Shaping a minibinder for a LuxR-type helix-turn-helix protein

How does a binder cover exposed aromatic and aliphatic side chains when charged lysines sit right beside them? This is the problem posed by a mostly helical site on the target, an HTH luxR-type domain-containing protein from Hyphomicrobiales.

Target sequence: MADVQEVVLSERERQCLRWVEKGKSSWAIAVILGVSENTVNFHVKNAMRKLETTSRTQCVVKARRLGLLD

Starting binder, 91 residues: ESEEEEEGFTPEERRILRMARRLIRAGEVLLEVAREKGVGVDEAREAYEALRELRKVYARVSPERIKTLKRAIRKLSSLLAKLREKILEAQ

In silico complex, binder last:
């Protein structure tokens, strides 16, 4: 019942997407998380691939709809 | 980056100037997040004061004052690391 789909996001992917949802740039997210901007971009790109989306906005919307960012 | 825009500074000194500007921006991000989440009040106060000092030192910077700028950078960097820890712990 709790698992409605096959997509699994890592904790880092969820963290990055939550900040994307709040309108933070990859650079700002890197500052907040204490990682490189490239690391943030890697996590967002992986999340986009897993959710089969082509934009960061589309990715966040879909992740939220599927309950992956709760 | 333009060497003509930073008269009298060496390439290394210009790198330090860029570090200061990036750190100021990073400080603004972390202070905003801490305020929004209501966390790290003491750490935020200390970081805010160090950020103000770095801005003042940066505004008066010259090749003779690079050491002072480096000290201000180091101080703010340390305080921002502590503030970040408080922000992340609250998550």
């Amino acid at each position: 019942m709790a698992d409605v789909q096959e997509v699994v996001l890592s904790e880092r992917e969820r963290q990055c997407l939550r900040w994307v949802e709040k309108g933070k740039s990859s650079w700002a997210i890197a500052v907040i998380l204490g990682v490189s901007e490239n690391t943030v971009n890697f996590h967002v790109k992986n999340a986009m691939r897993k959710l089969e989306t082509t934009s960061r906005t589309q990715c966040v919307v879909k992740a939220r709809r599927l309950g992956l960012l709760d | 980056e333009s060497e003509e825009e930073e008269e009298g500074f060496t390439p290394e000194e210009r790198r330090i100037l860029r570090m200061a500007r990036r750190l100021i921006r990073a400080g603004e991000v972390l202070l905003e997040v801490a305020r929004e989440k209501g966390v790290g009040v003491d750490e935020a106060r200390e970081a805010y004061e160090a950020l103000r000092e770095l801005r003042k030192v940066y505004a008066r910077v010259s090749p003779e004052r690079i050491k002072t700028l480096k000290r201000a950078i180091r101080k703010l960097s340390s305080l921002l690391a502590k503030l970040r820890e408080k922000i992340l712990e609250a998550q």

Every structure and every effect on binding described here is computed, not measured. Each variant is built from and compared with the reference, the best design so far, and its substitutions carry forward only if it becomes the new reference. Residues belong to the binder unless marked as the target's.

Problem: Leu30, in helix 2, rests against target Val31. What does Leu30 to Arg do?

Solution: It is predicted to weaken binding greatly, and no reliable bound arrangement emerges. A charge is probably unwelcome against this nonpolar surface.

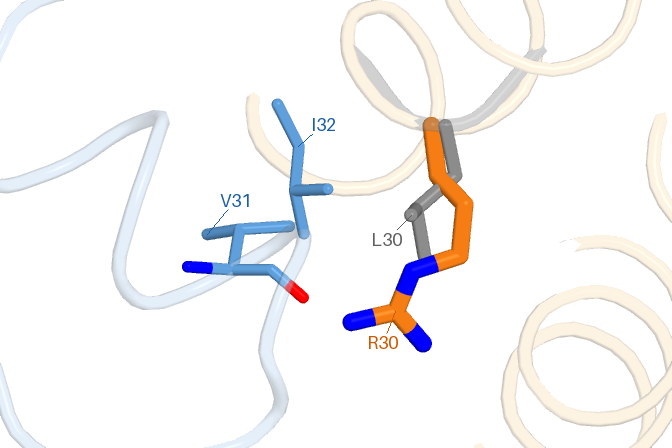
Leu30 to Arg, overlaid on the reference pose near target Val31 and Ile32, with the old side chain gray, the new one orange and target residues blue. Each close-up shows one of several predicted models, with close polar atoms joined by dashes; a bond that most other predictions lack is treated as absent in the text.

Problem: Val33, in helix 2, touches target Trp19 and Ile32. How does Val33 to Ala fare?

Solution: The variant is a better predicted binder and becomes the reference. Alanine keeps both contacts, suggesting that a methyl group fits this space more comfortably than a branched side chain.

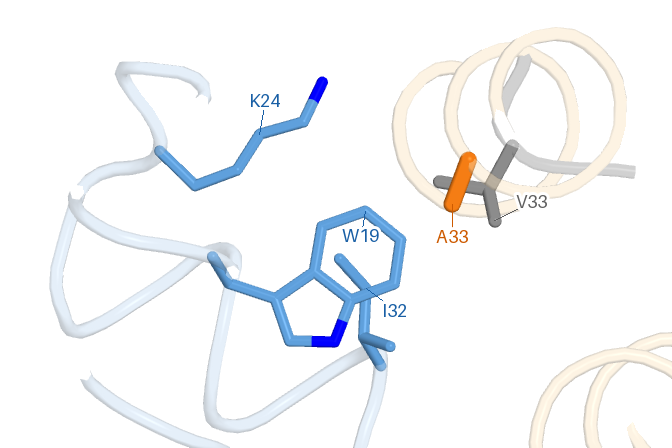
Val33 to Ala, with target Trp19, Lys24 and Ile32.

Problem: Leu30 now meets target Val31 and Ile32, and Ala33 meets target Trp19 and Ile32. What follows from Leu30 to Arg with Ala33 to Lys?

Solution: Predicted binding is much weaker. The binder cannot be placed with confidence, plausibly because two long cations face a hydrophobic patch, though their effects are not separated here.

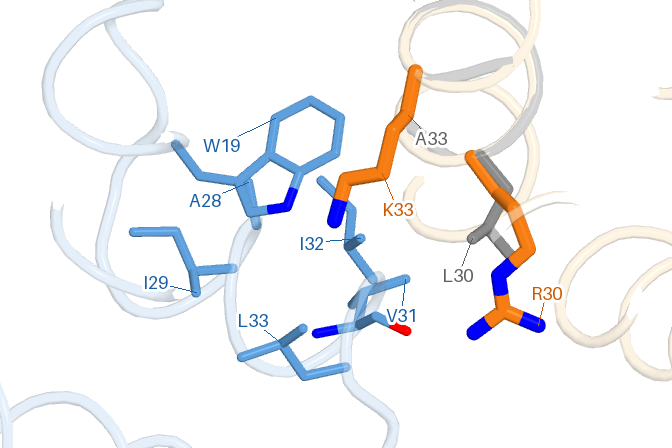
Leu30 to Arg and Ala33 to Lys, overlaid on the reference pose near target Trp19, Val31 and Ile32.

Problem: Ala33 sits against target Trp19 and Ile32. What about Ala33 to Trp?

Solution: This is a far poorer predicted binder, with no dependable pose. The indole is largely nonpolar but probably too bulky for the space.

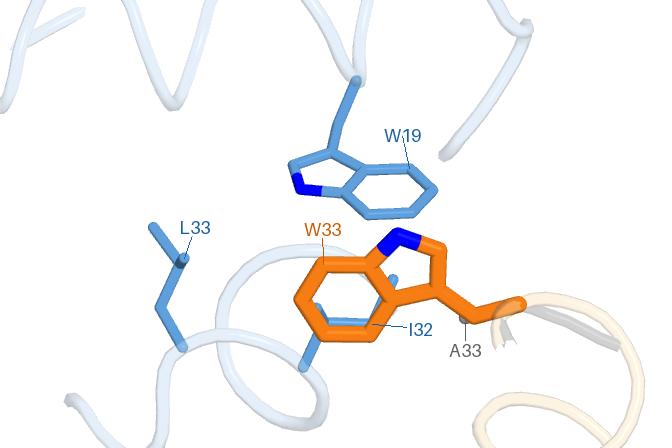
Ala33 to Trp, overlaid on the reference pose near target Trp19, Ile32 and Leu33.

Problem: Arg25, in helix 2, lies against target Trp27. What does Arg25 to Tyr change?

Solution: It is predicted to weaken binding. Tyrosine touches target Trp27 and Val31, but binder Val29 loses its contact with that tryptophan, so the ring may disturb neighboring packing.

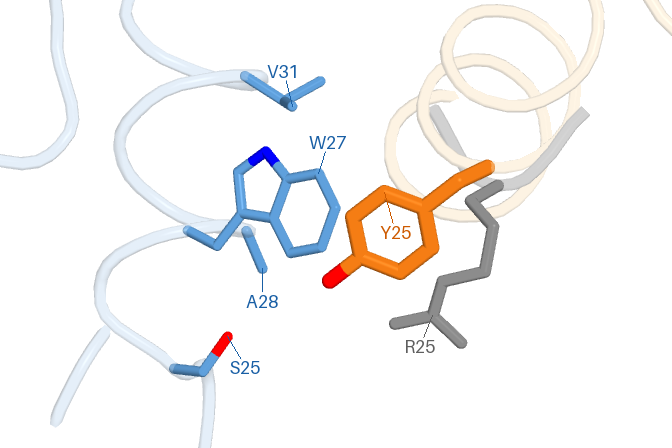
Arg25 to Tyr, with target Trp27, Ala28 and Val31.

Problem: Arg84, in helix 4, hydrogen-bonds to the backbone of target Val31 and touches target Ile32 and Gly34. How does Arg84 to Phe compare?

Solution: Modelled binding weakens sharply. Phenylalanine contacts target Leu33 and Gly34, while binder Gln91 switches its hydrogen bond from target Gln15 to target Trp19. The likely cost is the backbone bond, which a phenyl ring cannot donate.

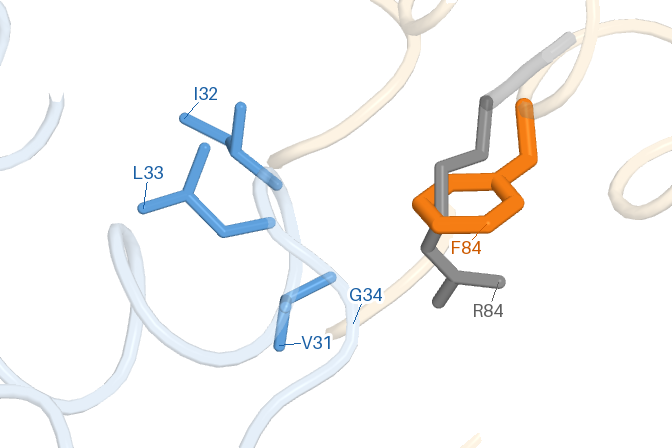
Arg84 to Phe, with target Val31, Ile32, Leu33 and Gly34.

Problem: Arg84 to Ile replaces the same partner of the target Val31 backbone with a branched hydrocarbon. What happens?

Solution: The result is a much poorer predicted binder whose placement is uncertain. Isoleucine has neither arginine's reach nor its hydrogen-bond donors, and both may matter.

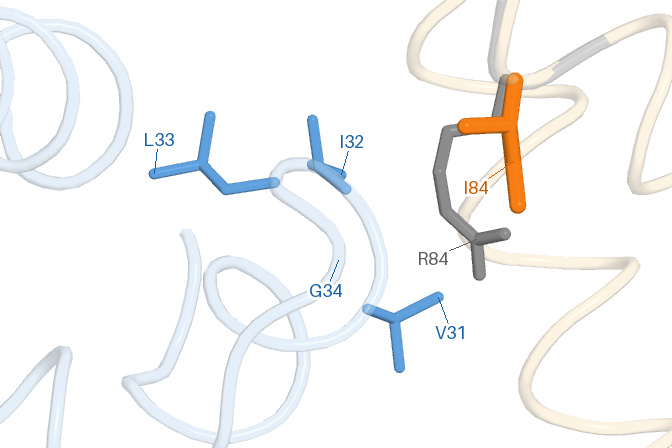
Arg84 to Ile, with target Val31, Ile32, Leu33 and Gly34.

Problem: In helix 2, Ala20 makes no lasting target contact and Ala26 touches target Val31. What comes of Ala20 to Gly with Ala26 to Met?

Solution: The pair is predicted to strengthen binding, and both enter the reference. Gly20 still has no consistent partner, while Met26 reaches target Trp27 as well as Val31. That wider nonpolar coverage could explain the gain, but neither substitution is tested alone.

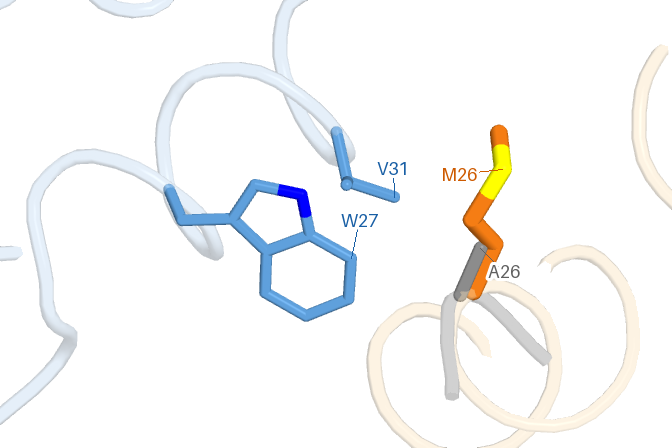
Ala26 to Met, with target Trp27 and Val31.

Problem: Ala33 contacts target Trp19 and Ile32, while Ser78, in helix 4, has no regular target partner. How do Ala33 to Val and Ser78 to Ala fare together?

Solution: They are predicted to weaken binding greatly. Val33 keeps both partners and Arg22 gains target Trp27, but Val29 loses that tryptophan, Glu32 its salt bridge to target Lys24, and Leu88 its contact with target Leu33. Valine may shift the helix, although Ala78 could contribute.

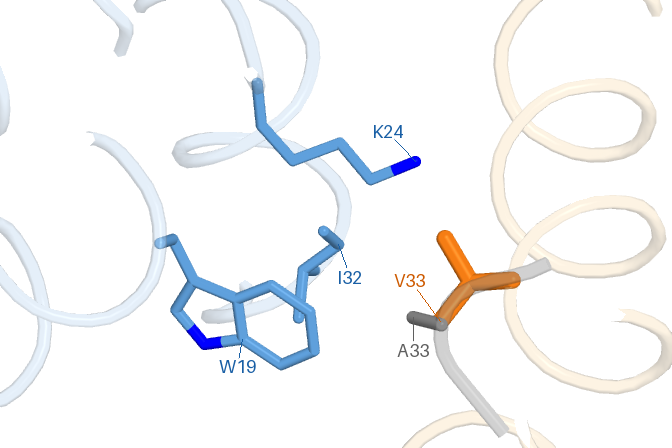
Ala33 to Val, with target Trp19, Lys24 and Ile32.

Problem: Glu36, in helix 2, forms a salt bridge with target Lys24. What does Glu36 to Arg do?

Solution: Predicted binding is far weaker, with no trustworthy pose. Reversing the charge presumably turns attraction to the lysine into repulsion.

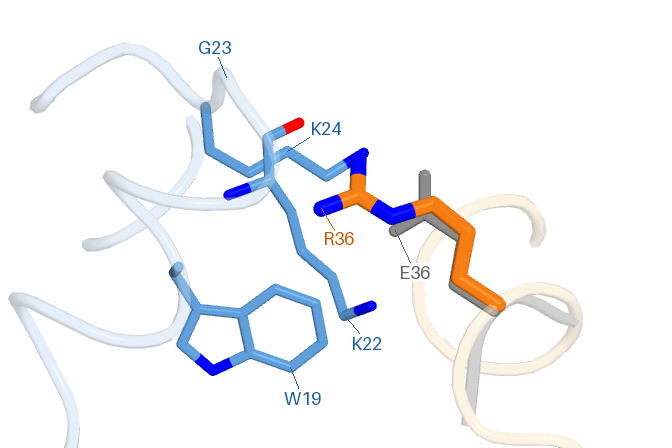
Glu36 to Arg, overlaid on the reference pose near target Trp19, Lys22 and Lys24.

Problem: Ala33 to Met puts a flexible chain where alanine meets target Trp19 and Ile32. What is the effect?

Solution: It gives a much poorer predicted binder. No convincing complex is modelled, suggesting that flexibility cannot make up for extra volume here.

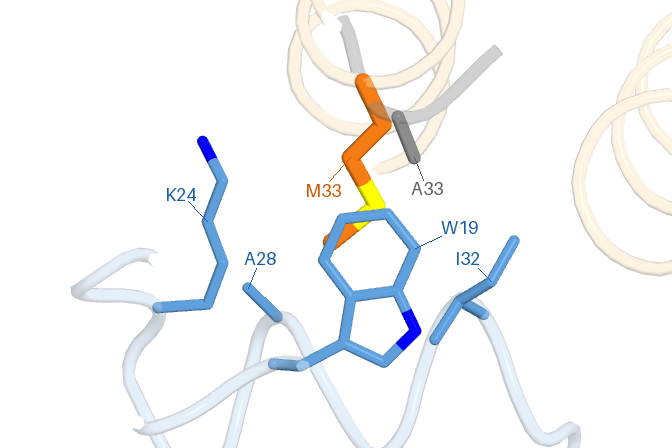
Ala33 to Met, with target Trp19, Lys24, Ala28 and Ile32.

Problem: Gly27, in helix 2, lacks a persistent target contact, and Ala33 touches target Trp19 and Ile32. What about Gly27 to Ala with Ala33 to Val?

Solution: Together they are predicted to weaken binding. Ala27 gains no partner and Val33 keeps both, but Leu30 loses target Ile32, Lys37 loses target Trp19, and Leu88 loses target Leu33. Crowding by valine would fit the earlier variants, though it is not isolated here.

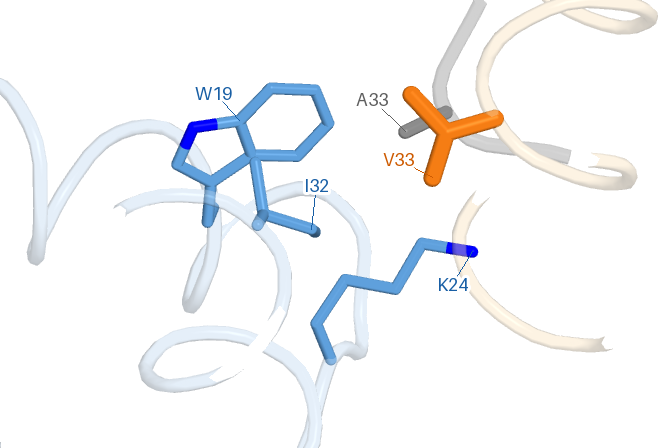
Ala33 to Val, with target Trp19, Lys24 and Ile32.

Problem: Glu32, in helix 2, also pairs with the charge of target Lys24. How does Glu32 to Ile fare?

Solution: Binding is expected to weaken greatly. Isoleucine only grazes the lysine, and Gln91 stops packing against target Trp19. Losing the salt bridge is the likely cause.

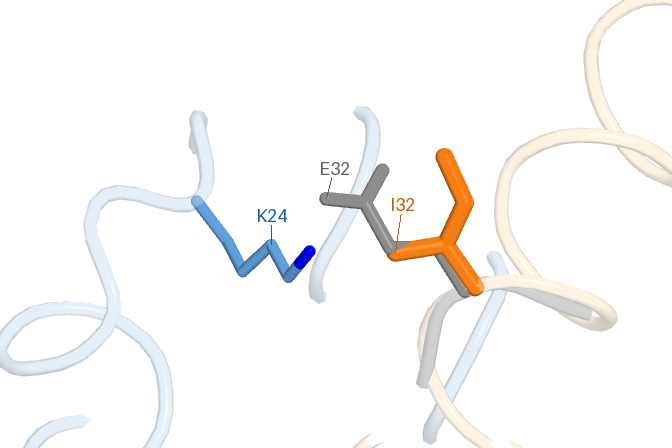
Glu32 to Ile, with target Lys24.

Problem: Arg84 bonds to the target Val31 backbone beside target Ile32 and Gly34. What follows from Arg84 to Trp?

Solution: The variant is a far poorer predicted binder. Tryptophan still touches target Gly34 but bonds to the backbone of target Ile32 instead. Leu30 loses target Ile32, and Gln91 moves its hydrogen bond from target Gln15 to target Trp19. A donor alone seems insufficient, so arginine's geometry or charge may count.

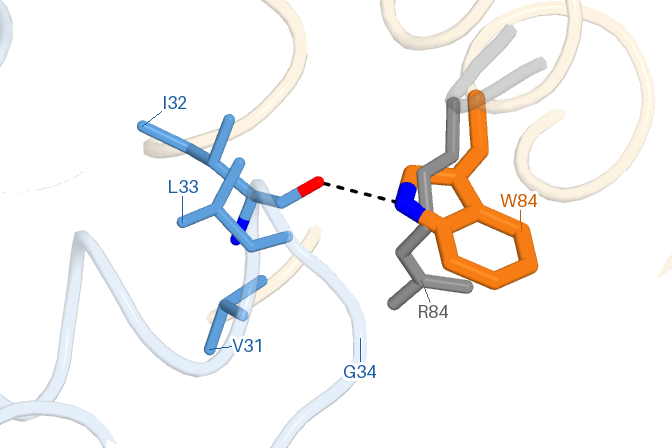
Arg84 to Trp, with target Val31, Ile32, Leu33 and Gly34.

Problem: Ile87, in helix 4, only brushes target Trp19 and Ile32. What does Ile87 to Phe change?

Solution: It is predicted to weaken binding sharply. The ring packs against both residues, but Leu30 loses target Val31 and Ile32, and Gln91 loses its packing with target Trp19. Filling one gap apparently opens others.

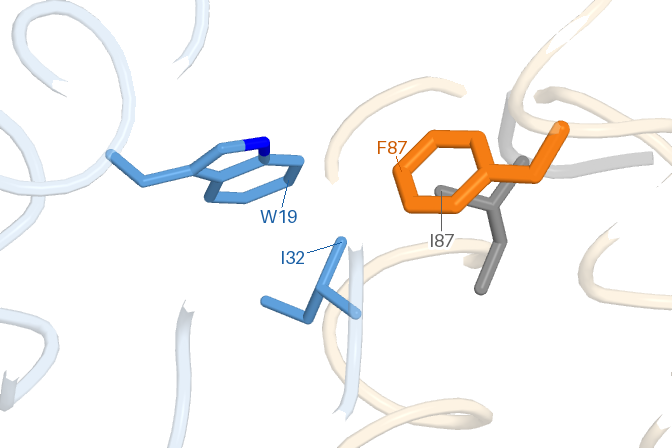
Ile87 to Phe, with target Trp19 and Ile32.

Problem: Ala33 to Phe offers an aromatic ring to alanine's partners, target Trp19 and Ile32. How does it compare?

Solution: Computed binding is much weaker, and the pose is unresolved. As with tryptophan and methionine, size is the probable obstacle.

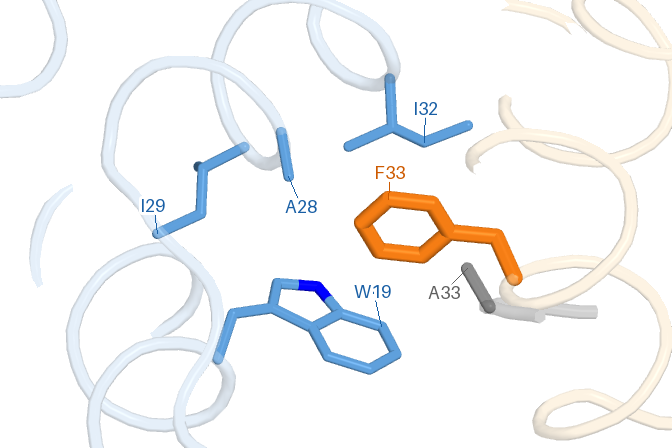
Ala33 to Phe, with target Trp19, Ala28, Ile29 and Ile32.

Problem: Lys37, in helix 2, leans on target Trp19. What does Lys37 to Glu do?

Solution: It is predicted to strengthen binding and joins the reference. Glutamate keeps the tryptophan contact and adds a salt bridge to target Lys22, while Gln91 trades its hydrogen bond with target Gln15 for one with target Trp19. Matching the lysine's charge with an opposite one probably supplies the gain.

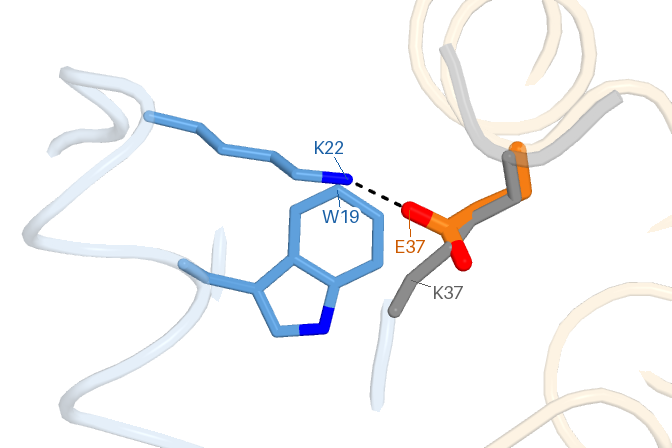
Lys37 to Glu, with target Trp19 and Lys22.

Problem: Val29, in helix 2, sits among target Trp27, Ala28, Val31 and Ile32. What comes of Val29 to Leu?

Solution: A far poorer predicted binder results. Leucine loses target Ile32 while keeping the other partners, so valine's compact, beta-branched shape seems to fit better.

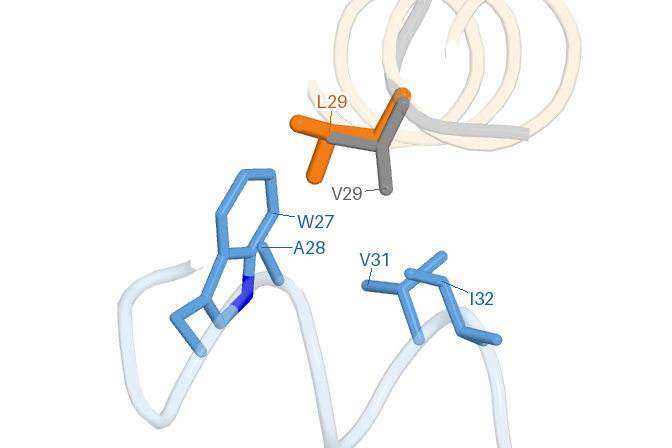
Val29 to Leu, with target Trp27, Ala28, Val31 and Ile32.

Problem: Gln91, in the terminal loop, touches and hydrogen-bonds to target Trp19. How does Gln91 to Trp fare?

Solution: Predicted binding weakens. Tryptophan spreads over target Gln15, Arg18 and Trp19, but the broader contact apparently does not repay the lost hydrogen bond.

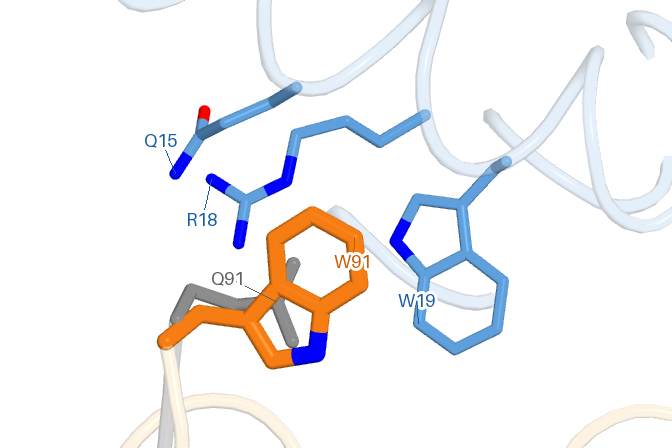
Gln91 to Trp, with target Gln15, Arg18 and Trp19.

The best design overall carries Ala20 to Gly, Ala26 to Met, Val33 to Ala and Lys37 to Glu. It is a far better predicted binder than the start, with a confidently modelled interface.

Final sequence: ESEEEEEGFTPEERRILRMGRRLIRMGEVLLEAAREEGVGVDEAREAYEALRELRKVYARVSPERIKTLKRAIRKLSSLLAKLREKILEAQ

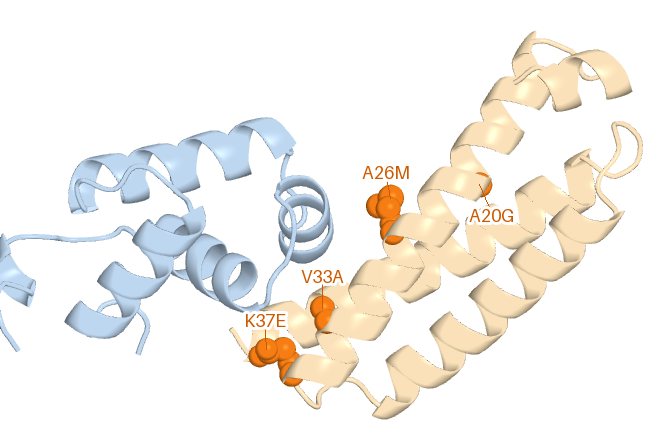
The final complex, with the target pale blue, the binder pale orange and side chains that differ from the start as orange spheres.

The predictions favor a closely fitted nonpolar face on helix 2, with Met26, Val29, Leu30 and Ala33 together covering target Trp19, Trp27, Ala28, Val31 and Ile32. Position 33 does best when very small, and position 29 prefers valine to leucine. Alongside this face, they favor glutamates at positions 32, 36 and 37, near target Lys24 and Lys22. Arg25 lies against target Trp27, Leu88 touches target Leu33, and Arg84 and Gln91 supply hydrogen bonds to the target's Val31 backbone and Trp19, respectively.

They disfavor positive charge at positions 30, 36 and 37, extra bulk at 29, 33 and 87, and trading the polar side chains at 25, 32, 84 and 91 for aromatic or aliphatic ones.